Q: The target is replication factor A protein 3 from Mucorales, possibly a single domain of it: MDKPTPRINSSLREKYIGQTVRVIGKLVSLSGDTAVLESTDNGQILVHVNGESRWGTDYIEVIGQVEPDFTLKEFKTTNLGNDFS

The starting antibody Fv is: VH: EVQLQESGPSLVKPSQTLSLTCSVTGDSVSRDAWSWIRKFPGNKLEYMGYIAIDGSTYYHPSLKSRISITRDTSKNQYYLQLNSVTTEDTATYYCARFDGAYWGQGTSVTVSS VL: DIVLTQSPATLSVTPGDSVSLSCRASQSIGSYLHWYQQKSHESPRLLIKYASQSISGIPSRFSGSGSGTDFTLSINSVETEDFGMYFCQQIVNSSRTFGGGTKLEIK

In silico complex, binder last:
Amino acid sequence: MDKPTPRINSSLREKYIGQTVRVIGKLVSLSGDTAVLESTDNGQILVHVNGESRWGTDYIEVIGQVEPDFTLKEFKTTNLGNDFS
Amino acid sequence: EVQLQESGPSLVKPSQTLSLTCSVTGDSVSRDAWSWIRKFPGNKLEYMGYIAIDGSTYYHPSLKSRISITRDTSKNQYYLQLNSVTTEDTATYYCARFDGAYWGQGTSVTVSS
Amino acid sequence: DIVLTQSPATLSVTPGDSVSLSCRASQSIGSYLHWYQQKSHESPRLLIKYASQSISGIPSRFSGSGSGTDFTLSINSVETEDFGMYFCQQIVNSSRTFGGGTKLEIK
């Protein structure tokens, strides 16, 4: 059952610790098994990547679990392109 | 082993453009984000901005009208351009990888007539 | 805009003392804080990432703690090589602002 995974920005991470969320942003940095994603509110999110993800050059949706330190454990990424709102 | 090295002039006149190069070895400029940071006399650090993995840039708002960060992935270099400098831009300039793990040795730049 | 306030500005100690350096953020930044050391005539060196995570090659006498707005860098049994400047940096947003620094000097 894939019912509604909340979409949040970086400012809401604290409210969703332990939960699976959707975050939209742009890839800033990818080094080893970590990435930094810039959310639409200009916050920066450290993402632990799963190695299977394909990272685009435009906006990306990351589905992952919010950890207690506000990092995101990535389950899936989806390239959204420039045409989202 | 990742190494960064700044190069450029040590003296620039007011109103001119400061241009610096960071040469990177042991890592690929196209694979990560890369920063410029400066340290003023008096030991204050200012984060100037970065160029992201996709080539997009972020600039600190205080510099946004004067700064440009670019890269040449074929030369494995990235660059700082700071326009319309004043004596207040006198500082040591550092290039660094975005994660803060690798820094250049720094280059001292004096803005003076 | 996020302001990081480091205190004290100068801390004078004898080698062998244990010390704590403070960094306070003007708003909550989670654990999104790095600590750097900068000795005279050297570049900054990353000591602690994300408030408390250790860095390979950094002596274990350096540790970080805190979250939200109050952060501490601890040095257990200061050695003569530890004297210099210490900076915190917020990395929660793109501005990635540094604190004003603490100078650790020999008493």

How does it sit on the target?

A: Every structure and effect here is a computational prediction, judged at the interface rather than measured. Antibody residues are marked VH or VL and numbered sequentially along each chain; unmarked residues belong to the target.

VH gathers around V28, on a target strand. VH A33, Y50, A52, I53 and F98 all lie against it, and VH I53 also pairs with its backbone. VL covers the stretch from Q44 to L46, along with R13, D69 and F70. The chains meet at Q44, which hydrogen-bonds with VH Y50 and with VL V92, S94 and R96. This design is our first reference.

Q: What does VH D32N+F98W do?

A: Predicted affinity decreases sharply, and the variant has no reliable pose. In the reference, VH D32 in CDR-H1 hydrogen-bonds to S29, while VH F98 in CDR-H3 rests on V28, S29 and V36. Tryptophan may be too bulky there, but this pair cannot separate the two effects.

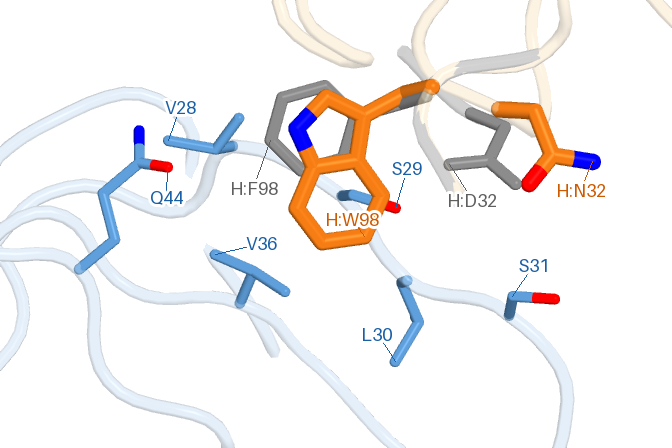
VH D32N+F98W overlaid on the reference pose near V28, S29 and V36, with old side chains gray, new ones orange and target residues blue. The close-ups each come from a single predicted structure, whose polar contacts are dashed; some don't hold up in repeat predictions, and the text doesn't count them.

Q: And VL Y50V+I91V?

A: The modelled interaction gets much weaker, with no dependable placement on the target. VL Y50 in CDR-L2 normally lies against L46, and valine probably cannot reach as far. VL I91 in CDR-L3 only grazes Q44, though shortening it could also contribute.

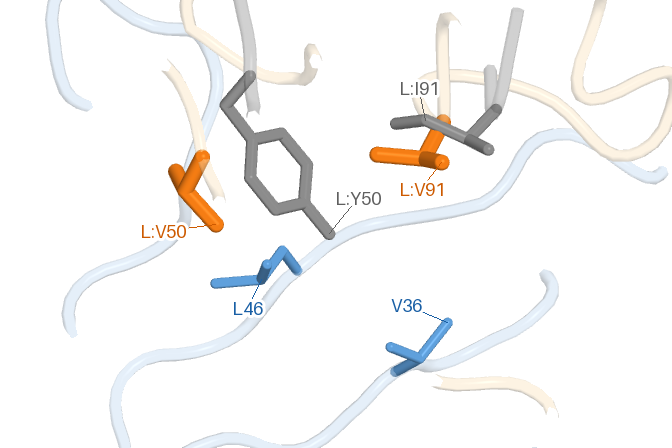
VL Y50V+I91V beside target V36 and L46.

Q: What about VL V92Y?

A: Predicted binding is greatly reduced, and the pose becomes uncertain. VL V92 in CDR-L3 bonds to Q44 backbone to backbone, which tyrosine could do too in principle. Its long side chain may crowd the site, but the contacts don't establish that.

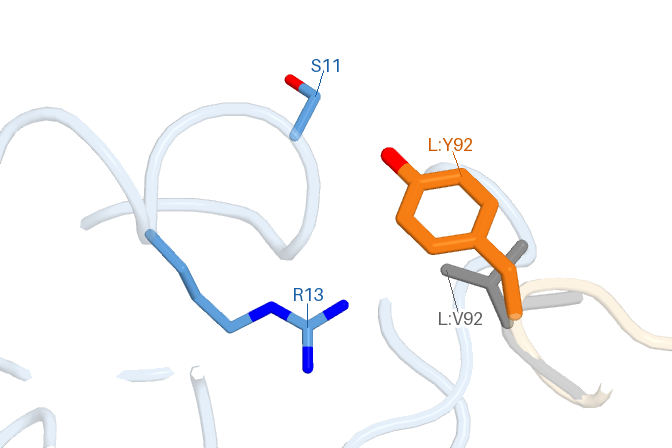
VL V92Y overlaid on the reference pose near target S11 and R13.

Q: How does VH D54H fare?

A: Predicted affinity increases, and this variant becomes the reference. The aspartate in CDR-H2 only brushed K26, whereas histidine settles against D58 in a target loop. The gain plausibly comes from adding that contact while removing a negative charge near an acidic residue.

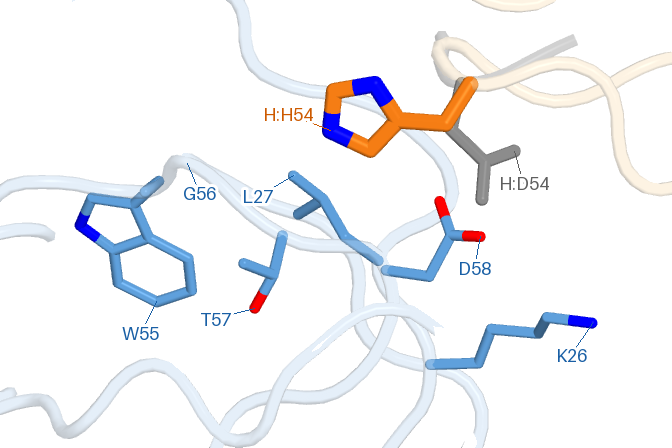
VH D54H with target K26, L27 and D58.

Q: What happens with VH Y50S?

A: The modelled interaction gets far weaker. This CDR-H2 tyrosine covers V28 with its ring and bonds to Q44 through its hydroxyl. Serine also has a hydroxyl, but it is much shorter and makes no lasting contact. VL S94 loses its hydrogen bonds to E38, Q44 and the N42 backbone as well, suggesting that the tyrosine supports the polar network across both chains.

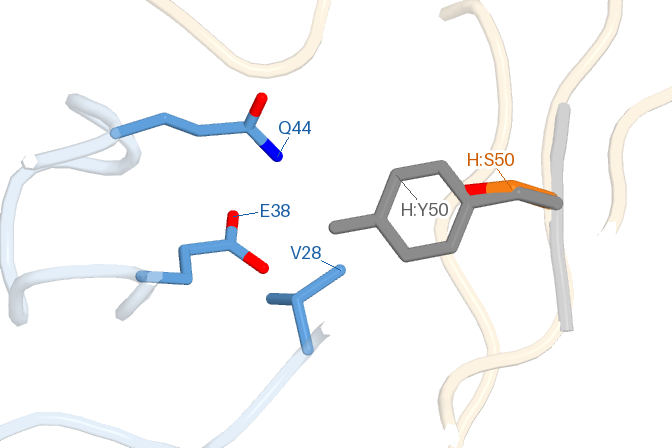
VH Y50S facing target V28, E38 and Q44.

Q: And VH D32N by itself?

A: Predicted binding is essentially unchanged, so the reference stays. Asparagine gives up the hydrogen bond to S29 and finds no regular partner, so that bond looks dispensable. This points to VH F98W as the problem in the earlier pair, although the reference has since gained VH H54.

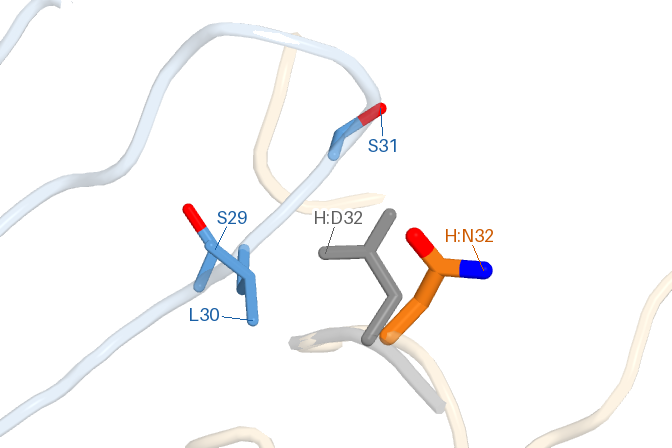
VH D32N next to target S29, L30 and S31.

Q: What comes of VH S56A+VL I29V?

A: Predicted affinity decreases. VH S56 in CDR-H2 sits against K26, and alanine, lacking the hydroxyl, hardly reaches it. VL position 29 in CDR-L1 just skims F70 with either side chain. The thinner K26 contact is the visible difference, but a subtle change inside CDR-L1 could matter too.

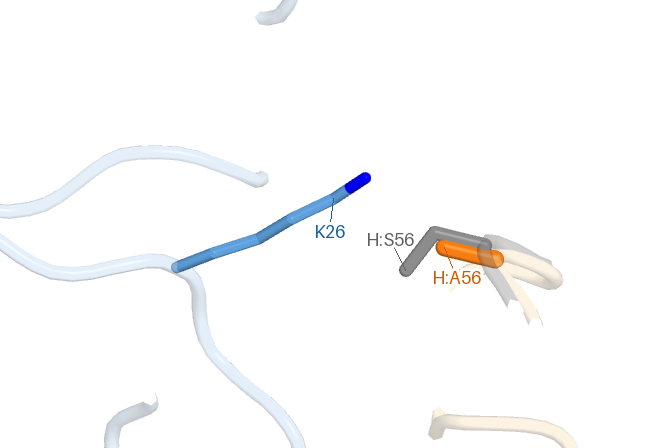
VH S56A beside target K26.

Q: What is the effect of VL I91A+V92H?

A: The modelled interaction gets stronger, and both substitutions join VH H54 in the new reference. The contacts don't show why: VL A91 grazes Q44 as isoleucine did, and VL H92 keeps the same backbone bond to it. CDR-L3 may simply fit better, and neither substitution can be credited alone.

The pair does show that VL position 92 can hold a ring smaller than tyrosine's, at least beside alanine. It also makes VL Y50V the likelier cause of the earlier loss with VL I91V.

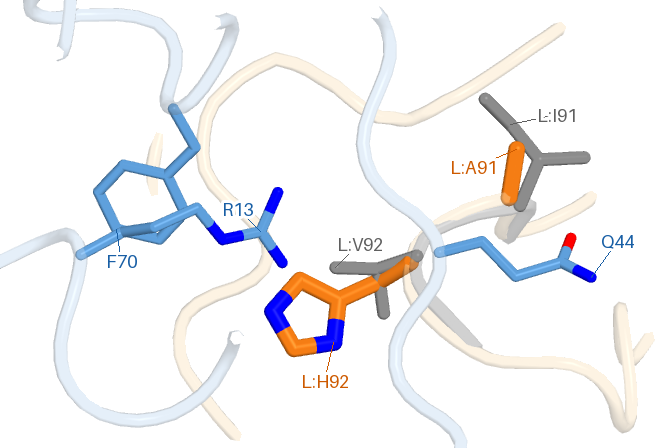
VL I91A+V92H near target R13, Q44 and F70.

Q: How about VL Y32F+R96N?

A: Predicted binding is reduced. VL Y32 in CDR-L1 hydrogen-bonds to R13 and the backbones of L46 and F70. Phenylalanine keeps the packing against I45, L46, F70 and T71 but makes none of those bonds. In CDR-L3, the shorter VL N96 loses arginine's bond to Q44, and the one from VH Y50 to Q44 disappears too. Either set of losses could be responsible.

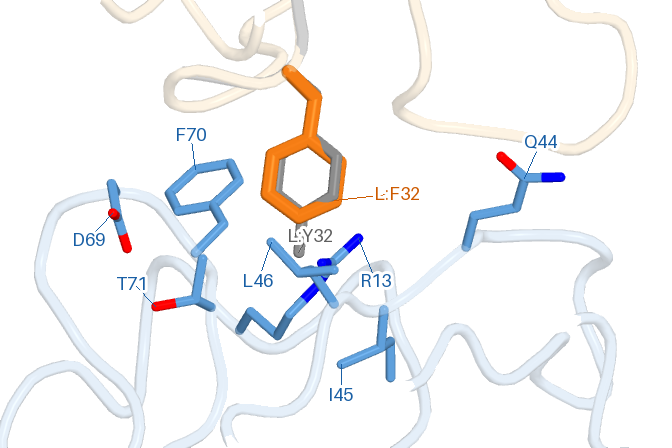
VL Y32F among target R13, I45, L46, F70 and T71.

Q: Where does VH Y58W leave things?

A: Predicted affinity stays about level, and the substitution is not kept. This CDR-H2 tyrosine has no consistent contact with the target, and tryptophan only just reaches E38. The position seems too peripheral for a larger ring to matter.

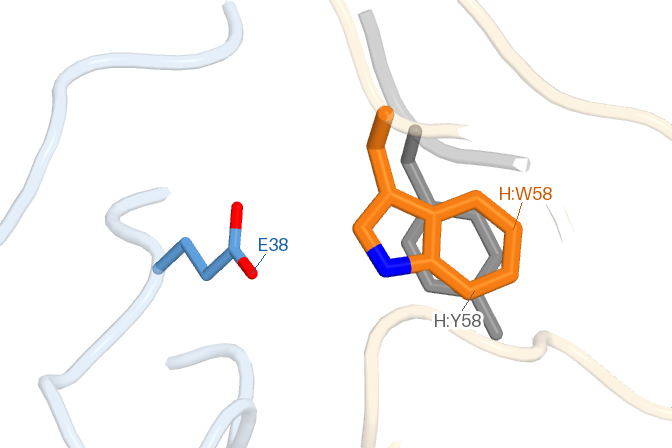
VH Y58W near target E38.

Q: And VH H54N+F98S?

A: There is a large decrease in predicted affinity, and no trustworthy pose emerges. The variant replaces both the histidine against D58 and the phenyl ring over V28, S29 and V36. A small polar serine is probably a poor match for those valines, though the two effects are entangled.

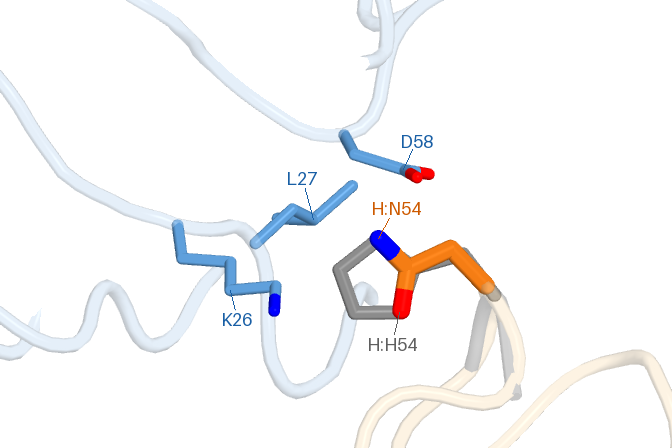
VH H54N overlaid on the reference pose near target K26, L27 and D58.

Q: What does VL R96N do alone?

A: The modelled interaction is about as strong as the reference, which stands. Q44 again loses its hydrogen bonds to VL R96 and VH Y50, at no evident cost. That implicates VL Y32F in the earlier decrease. It also suggests that VH Y50 matters more for its ring than for its bond to Q44.

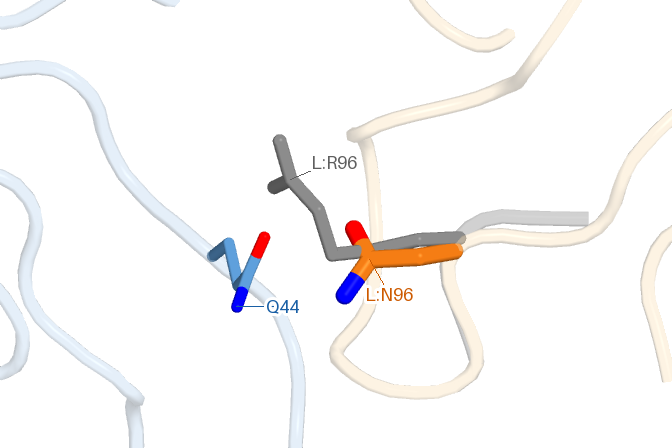
VL R96N beside target Q44.

Q: What about VL S94H?

A: Predicted binding is much the same, so serine stays. In CDR-L3, it hydrogen-bonds to E38, Q44 and the backbone of N42. Histidine retains the E38 bond and the backbone-to-backbone link with N42, and trades the others for packing against all three residues. The exchange appears to be roughly even.

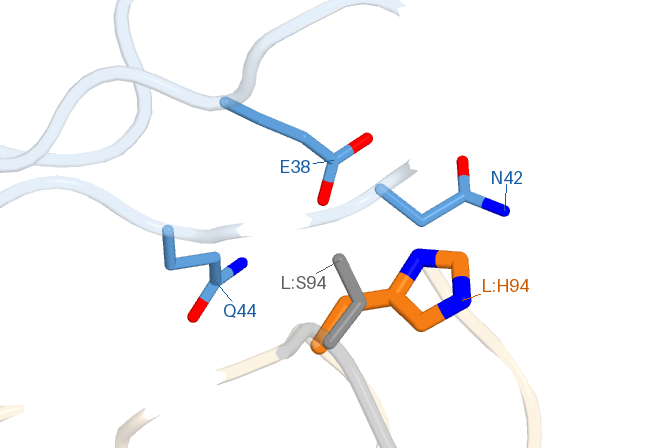
VL S94H with target E38, N42 and Q44.

Q: How does VH F98V compare?

A: Predicted affinity decreases. Valine is hydrophobic but short, so it leaves V28 and V36 and scarcely meets S29. Elsewhere, VL H92 gains contact with F70 while VL Y32 loses T71. Together with the tryptophan and serine pairs, this suggests that the site needs a nonpolar group of about phenylalanine's size.

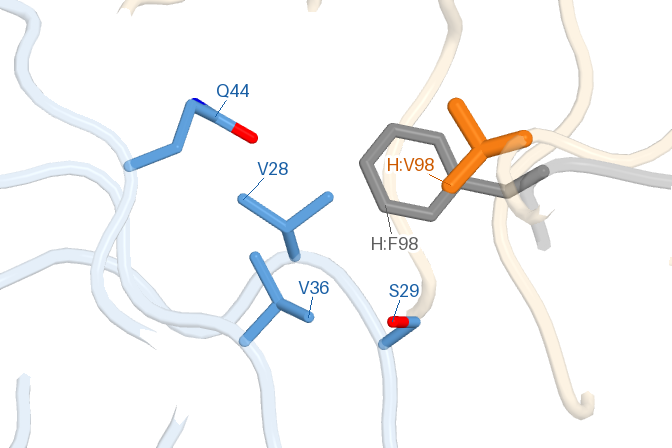
VH F98V facing target V28, S29 and V36.

Q: And VL Y32H?

A: Predicted binding holds about steady, and the reference is retained. Histidine loses the R13 bond and some packing, but still lies against F70 and T71. It hydrogen-bonds to the backbones of L46 and D69, where tyrosine used L46 and F70. VL S28 and H92 also pick up contact with F70. Unlike phenylalanine, histidine offers polar atoms to the target backbone, which may be why it is tolerated.

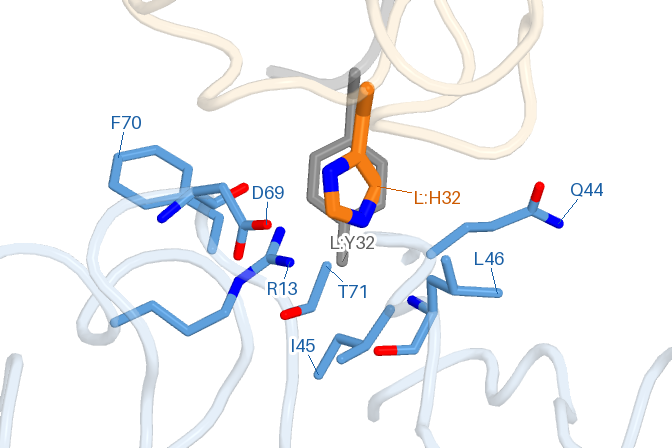
VL Y32H near target R13, L46, D69, F70 and T71.

Q: Which design comes out best overall?

A: The one carrying VH D54H and VL I91A+V92H. Its predicted affinity is far higher than that of the starting design, though the modelled interface is only moderately certain.

Its sequence is: VH: EVQLQESGPSLVKPSQTLSLTCSVTGDSVSRDAWSWIRKFPGNKLEYMGYIAIHGSTYYHPSLKSRISITRDTSKNQYYLQLNSVTTEDTATYYCARFDGAYWGQGTSVTVSS VL: DIVLTQSPATLSVTPGDSVSLSCRASQSIGSYLHWYQQKSHESPRLLIKYASQSISGIPSRFSGSGSGTDFTLSINSVETEDFGMYFCQQAHNSSRTFGGGTKLEIK

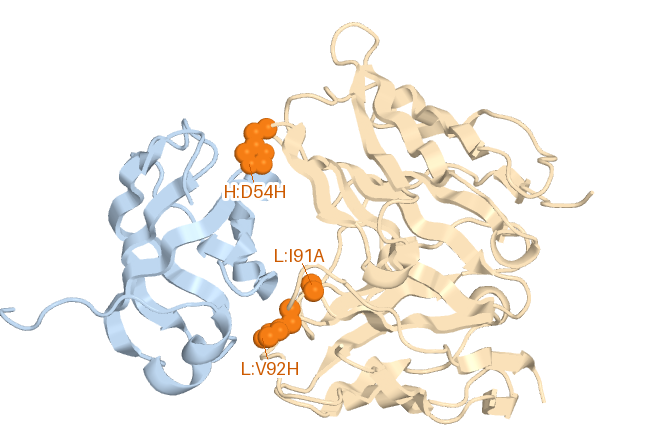
The final complex, with the target pale blue, the antibody pale orange and the side chains that differ from the start as orange spheres.

Q: What does this target want from a binder?

A: The predictions favor aromatic cover over its hydrophobic strand residues: tyrosine at VH 50 on V28, phenylalanine at VH 98 on V28 and V36, and probably tyrosine at VL 50 on L46. At VL 32 they favor a ring that can hydrogen-bond to the target backbone, either tyrosine or histidine. Histidine is preferred to aspartate at VH 54, near D58, and alanine with histidine suits VL 91 and 92, beside Q44.

Individual side-chain hydrogen bonds from VH 32, VL 94 and VL 96 look negotiable, and VH 58 accepts a larger ring. The changes to avoid, on these predictions, are shrinking the central aromatics and placing tyrosine at VL 92. With less certainty, since they appear only in pairs, so are tryptophan at VH 98, phenylalanine at VL 32 and alanine at VH 56.